The target is the BTB domain of mouse influenza virus NS1A-binding protein homolog: CDVRLQVCGHEMLAHRAVLACCSPYLFEIFNSDSDPHGVSHVKLDDLNPEAVEVLLNYAYTAQLKADK

The starting design is a 90-residue minibinder: SPARRAAILEDLRNRTLMNIDILKQVSDSSEAKKLIKKIEKIAKEETPDSFREAVDYADEILKIVAGSKDAVLVVEILLTLLRKRLAELN

Predicted starting complex, target first:
């Protein structure tokens, strides 16, 4: 994993490619990062871990969803 | 397969409604809340022509909440869900 999400004192791990597919905001953050070998850090102050799990579940499922 | 398509549409509906609930929690703007209610009604009624309007409302919300990265993220995922829903209904 190349993204660390900080959510209300929890750390959740993710992949840039997955998040960038569904979030232009995160895409721009990842592309403006001058350290391409480092880990991207994103702090979410207003979302709880359960809400973030819901959002991530969709992002990952959308990449794996069967056609037709 | 009509059965597979129906399952996909039901999954997208449920995820859309869950995302809307999250957006209600992170949005402080009364203007945004009015638009969120319009999107919620469309998501529940499942009217294909209305989903284009729902995308437009979500784009407006994105401008309103631009100062909150948490709300922006939630709206962006909502846009993805709405656009996929619209595509599946065509």
């Amino acid at each position: 994993c190349d993204v660390r999400l900080q959510v209300c004192g929890h750390e959740m791990l993710a992949h840039r490619a997955v998040l960038a597919c569904c979030s232009p905001y995160l895409f721009e953050i990842f592309n403006s990062d001058s350290d391409p070998h480092g880990v991207s850090h994103v702090k979410l102050d207003d979302l709880n871990p359960e809400a973030v799990e819901v959002l991530l579940n969709y992002a990952y499922t959308a990449q794996l969803k069967a056609d037709k | 397969s009509p059965a597979r398509r129906a399952a996909i549409l039901e999954d997208l509906r449920n995820r859309t409604l869950m995302n809307i609930d999250i957006l209600k929690q992170v949005s402080d703007s009364s203007e945004a809340k009015k638009l969120i209610k319009k999107i919620e009604k469309i998501a529940k009624e499942e009217t294909p022509d209305s989903f284009r309007e729902a995308v437009d409302y979500a784009d407006e919300i994105l401008k309103i909440v631009a100062g909150s990265k948490d709300a922006v993220l939630v709206v962006e995922i909502l846009l993805t869900l709405l656009r996929k829903r619209l595509a599946e209904l065509n």

The site combines a hydrophobic patch (target L26, L44, L47, L55 and Y58) with polar edges around S23 and the D45–D46 loop. The binder covers it with helices 1 and 4. All structures and outcomes here are computed predictions, and no binding has been measured. Each design builds on the current lead, initially the starting sequence, and only improvements carry forward.

## Design 1

Q: Which way does I to M at position 22 move predicted binding?

A: Sharply down. In helix 1, I22 rests against target A51, V54 and L55. With methionine, no reliable complex emerges, perhaps because a flexible chain fits this patch less well than a branched one.

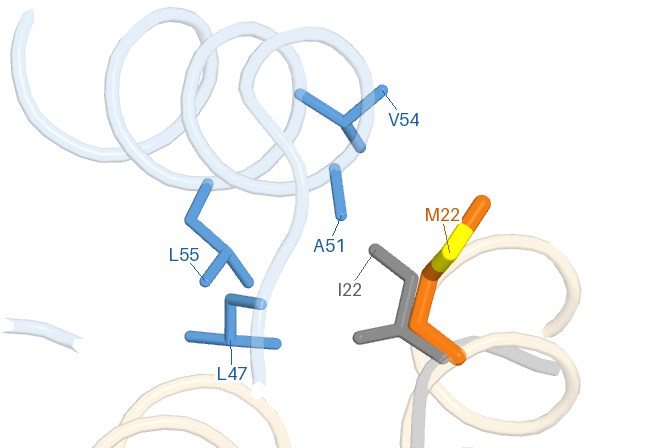
I to M at position 22, overlaid on the lead's pose, with the old side chain gray, the new orange, and target A51, V54 and L55 blue. Throughout, dashed lines are the polar contacts of just the one model drawn; the text follows the consensus of the predictions, so the two can differ.

## Design 2

Q: Does E to Y at position 76 leave binding unchanged?

A: No, predicted binding falls steeply. In helix 4, E76 hydrogen-bonds to target S23 and the Y25 backbone. The variant has no dependable placement, suggesting that a bulky ring cannot replace the carboxylate.

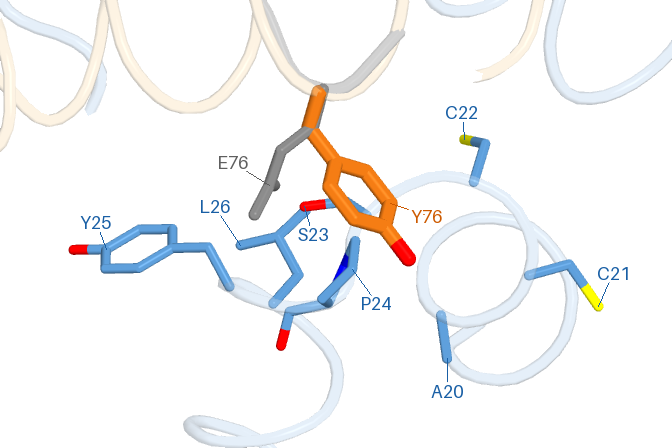
E to Y at position 76, overlaid near target S23, P24 and Y25.

## Design 3

Q: Would R to Q at position 15 give me a better binder?

A: No, a roughly equivalent one is predicted. Glutamine keeps this helix 1 position against target Y58 but loses arginine's N57 hydrogen bond and T61 contact, so those look dispensable.

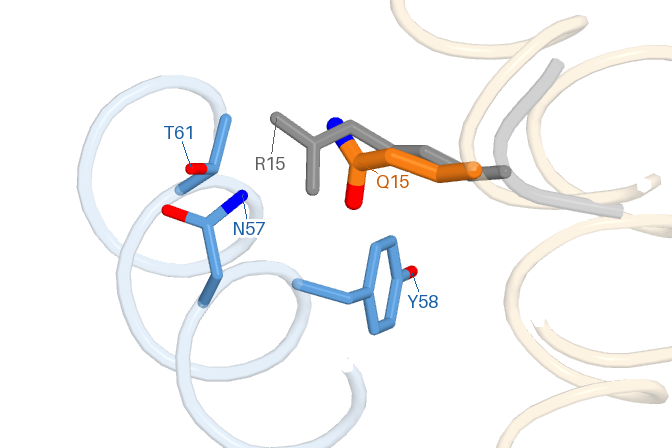
R to Q at position 15, beside target N57, Y58 and T61.

## Design 4

Q: Where does binding go with R to K at position 15, M to L at 18 and D to E at 70?

A: Far downward in the prediction. Binder M18 touches target V54, and D70 hydrogen-bonds to the target backbone from D45 to L47. The variant finds no convincing fit. Glutamate may overshoot that loop, but no substitution is isolated.

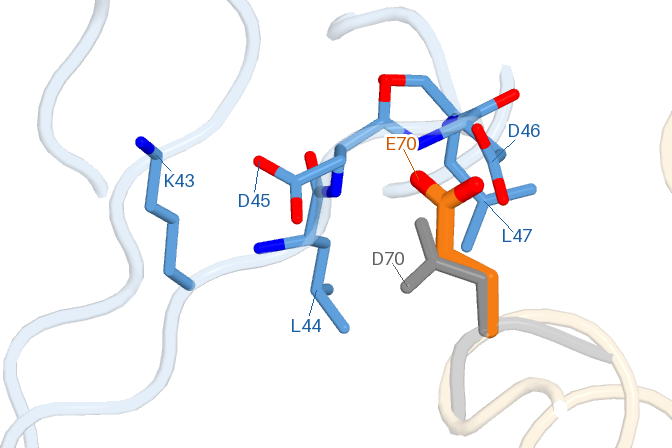
D to E at position 70, overlaid near target D45, D46 and L47.

## Design 5

Q: Is binding the same after E to D at position 76?

A: No, predicted binding rises, making this the current lead. Aspartate keeps the hydrogen bonds to target S23 and the Y25 backbone, though it no longer packs against Y25. Carboxylates suit the exposed backbone amides at a helix's start, and the shorter chain may give up less flexibility on binding.

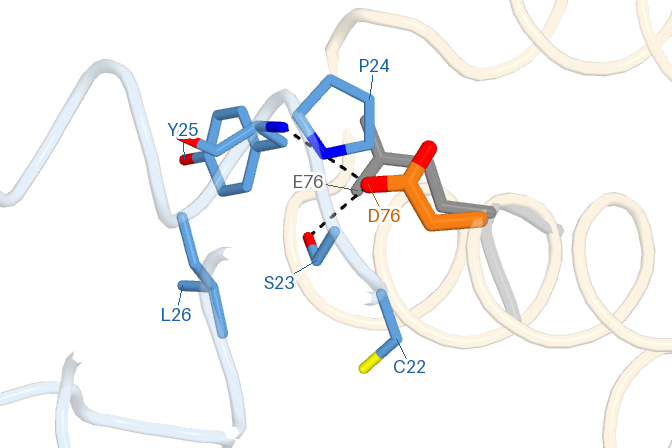
E to D at position 76, beside target S23, P24 and Y25.

## Design 6

Q: Would K to P at position 69 plus L to F at 73 improve the binder?

A: No, it is predicted to be about equal. In helix 4, proline keeps contact with target Y25 but gives up lysine's D45 salt bridge and K43 backbone hydrogen bond. Phenylalanine retains target L26 and L44 and adds S23 and L55. Gain and loss may cancel.

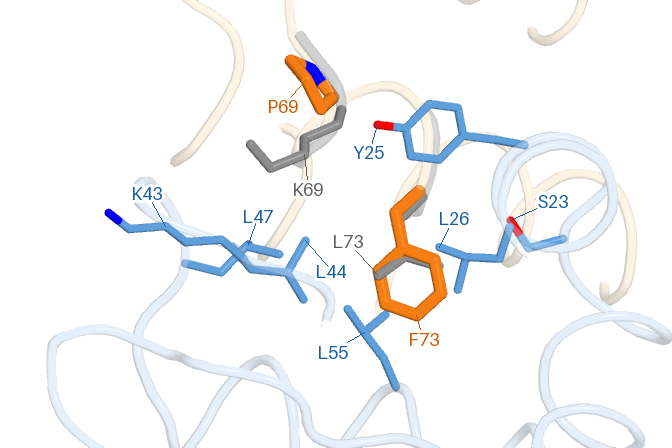
L to F at position 73 and K to P at 69, near target Y25, L26, L44 and L55.

## Design 7

Q: How does binding shift with M to F at position 18 and I to V at 77?

A: Predicted binding drops a long way. The original residues touch target V54 and L55, respectively, and the variant cannot be placed reliably. Crowding at 18 or thinner packing at 77 could be responsible.

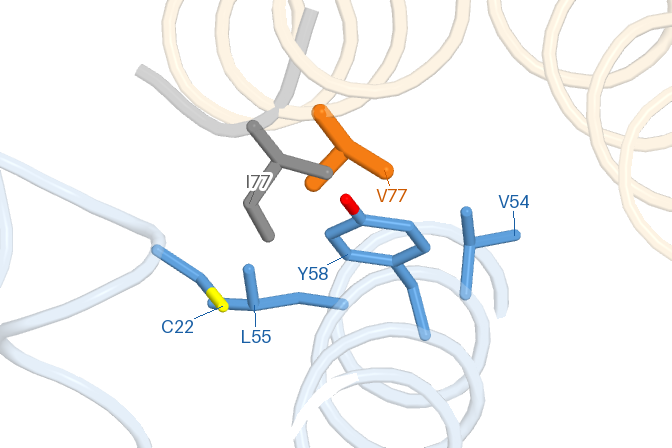
I to V at position 77, near target L55 and Y58.

## Design 8

Q: Do E to K at position 45 and D to S at 70 leave binding unchanged?

A: No, modelled binding goes down. Binder position 45, in helix 2, makes no lasting target contact either way. S70 loses aspartate's backbone hydrogen bonds, and neighbouring K69 lets go of target K43 and D45. New contacts, from binder S68 to target D46 and binder I77 to target Y58, apparently do not compensate.

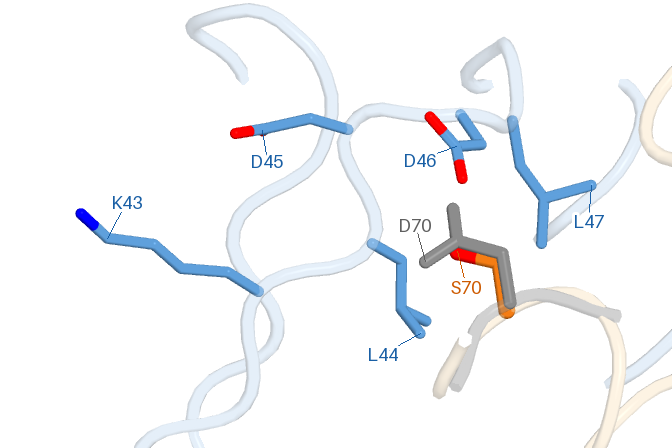
D to S at position 70, beside target K43 through L47.

## Design 9

Q: Would I gain from L to V at position 12, D to G at 70 and L to S at 73?

A: No, expect a much worse binder. Binder L12 touches target Y58, D70 grips the loop, and L73 covers target L26 and L44. Shrinking them together plausibly removes too much interface, and no credible complex remains.

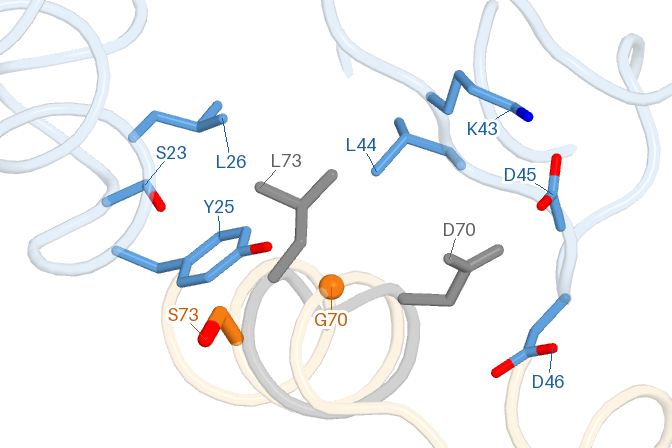
D to G at position 70 and L to S at 73, near target L26, L44 and D46.

## Design 10

Q: Which way does binding move with L to K at position 12, D to H at 76 and I to R at 77?

A: Steeply down, as modelled. The binder's placement becomes uncertain. Histidine removes the carboxylate facing target S23, and arginine brings charge toward hydrophobic target L55; either could hurt.

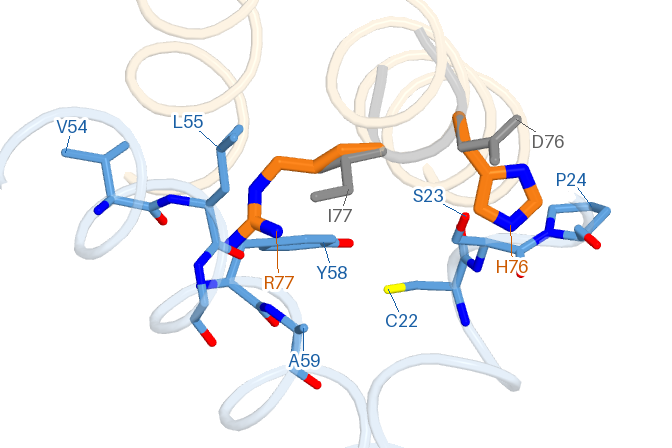
I to R at position 77 and D to H at 76, overlaid near target S23, L55 and Y58.

## Design 11

Q: Does binding hold steady with R to N at position 15, I to V at 39 and A to K at 87?

A: No, predicted binding plunges. Of the original residues, only R15 steadily touches the target, at N57 and Y58. The variant has no trustworthy placement, which these contacts alone do not explain.

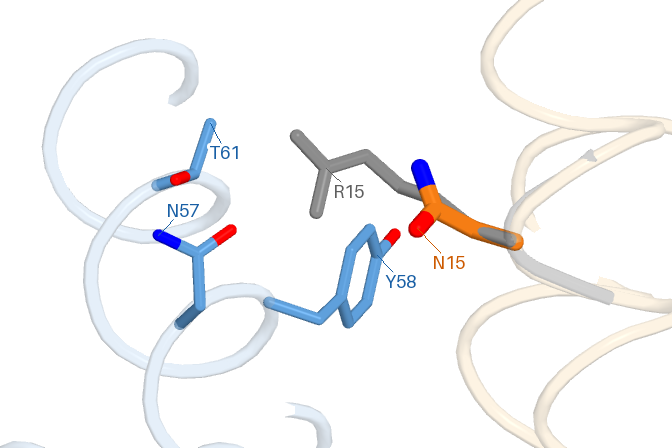
R to N at position 15, overlaid near target N57, Y58 and T61.

## Design 12

Q: Would ordering I to Q at position 8 with D to S at 76 get me a better binder?

A: No, a far worse one is predicted. Binder I8 has no regular target contact, while D76 bonds to target S23 and Y25. Losing the carboxylate may explain the unsettled complex, though position 8 could affect the binder's fold.

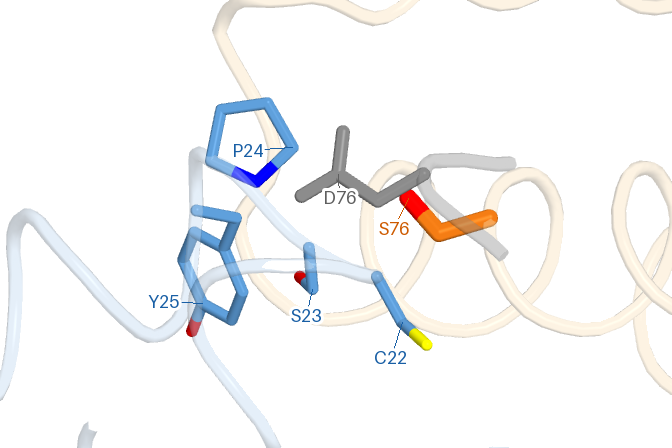
D to S at position 76, beside target S23, P24 and Y25.

## Design 13

Q: In which direction do R to N at position 15 and D to S at 70 take binding?

A: Downward in the model. N15 keeps target Y58 but loses the N57 hydrogen bond. As in design 8, binder positions 69 and 70 lose their polar links to target K43 and D45–L47, a plausible shared cause.

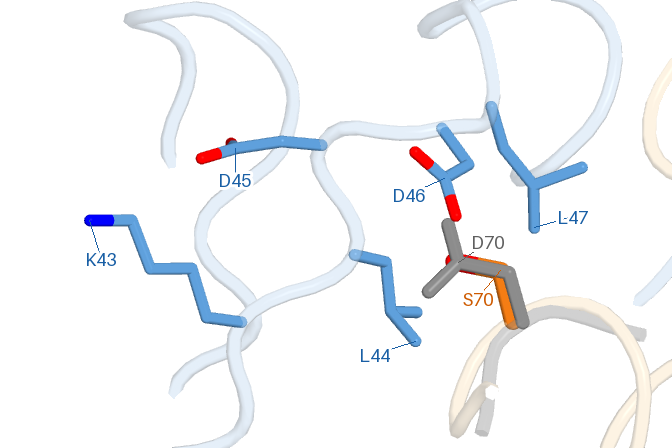
D to S at position 70, near target K43, D45, D46 and L47.

## Design 14

Q: Is binding unaffected by N to T at position 19, K to P at 69 and D to S at 70?

A: No, predicted binding improves, and this becomes the current lead. Where N19 grazes target L55, T19 also brushes Y58. P69 and S70 shed the old polar links but still touch target Y25, D46 and L47. Binder M18 shifts from target V54 to Y58, and T80 from target Y58 to C22.

Serine at 70 therefore seems to depend on context. Proline may steady the start of helix 4, or threonine may suit the hydrophobic patch, but neither is tested alone.

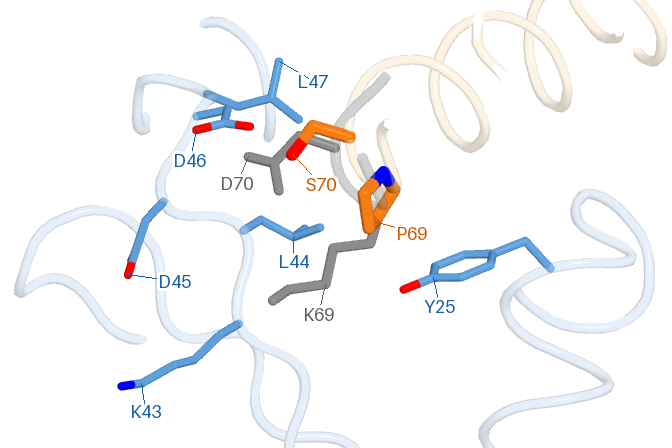
D to S at position 70 and K to P at 69, near target Y25, D46 and L47.

## Design 15

Q: Would L to K at position 12 with L to F at 73 beat what I have now?

A: Yes, a better binder is predicted, and both carry forward. Position 12 has no steady target contact before or after. F73 keeps target L26 and L44 and reaches L55. Binder T19 settles against target L55 and S70 bonds to the target D46 backbone, while I22 and L81 lose target V54 and Y58, respectively. Fuller packing by the ring is plausible, though lysine may contribute.

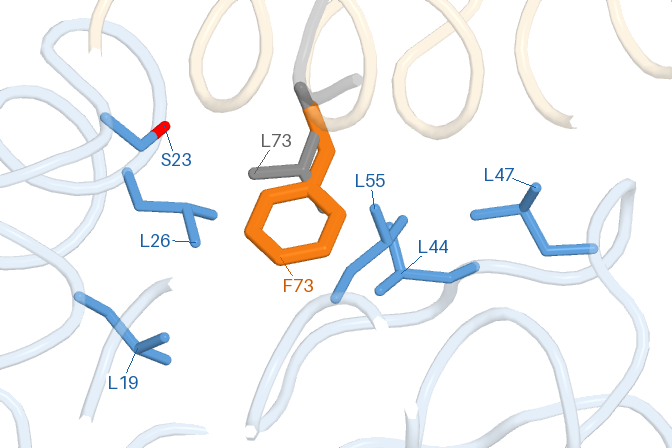
L to F at position 73, among target L26, L44 and L55.

## Design 16

Q: Where does binding head with R to I at position 15, P to D at 69 and D to L at 76?

A: Far down, by prediction. No reliable arrangement emerges. Leucine cannot make aspartate's hydrogen bonds to target S23 and Y25, isoleucine cannot make arginine's to target T61, and D69 may repel target D45.

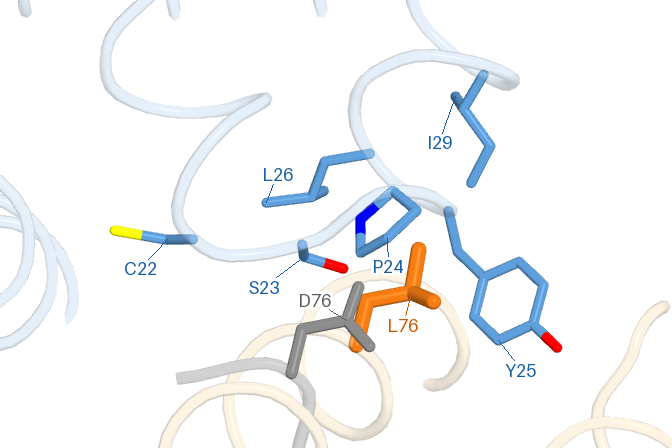
D to L at position 76, beside target S23, P24 and Y25.

## What this target wants

Design 15 is the best overall, predicted to bind far better than the start: SPARRAAILEDKRNRTLMTIDILKQVSDSSEAKKLIKKIEKIAKEETPDSFREAVDYADEILKIVAGSPSAVFVVDILLTLLRKRLAELN

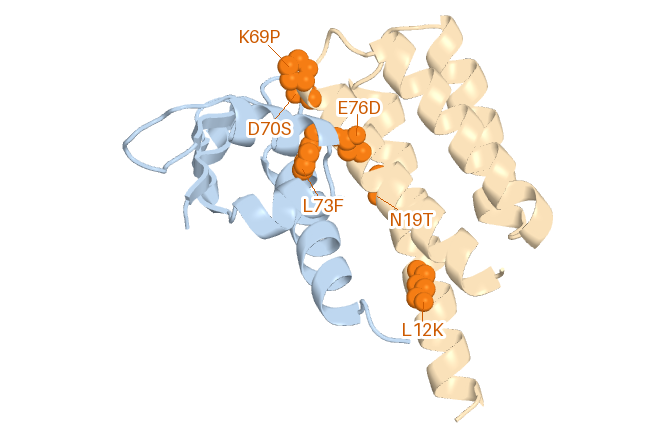
The final complex, with the target pale blue, the binder pale orange and substituted side chains as orange spheres.

This binder carries the new residues K12, T19, P69, S70, F73 and D76. The predictions most clearly favor a short carboxylate at binder position 76, facing target S23 and the Y25 backbone. They also favor hydrophobic side chains at binder positions 22, 73 and 77 around target L55, with isoleucine at 22 and 77 and, in the final context, phenylalanine at 73.

Near the target's acidic loop, they favor either binder K69 with D70, or P69 with S70 alongside T19. Binder position 15, against target Y58, accepts arginine or glutamine.

They argue against methionine at 22 and tyrosine at 76. With less certainty, since those substitutions come in groups, they also disfavor other non-acidic residues at 76, valine or arginine at 77, shrinking 70 and 73 together, and serine at 70 while K69 remains.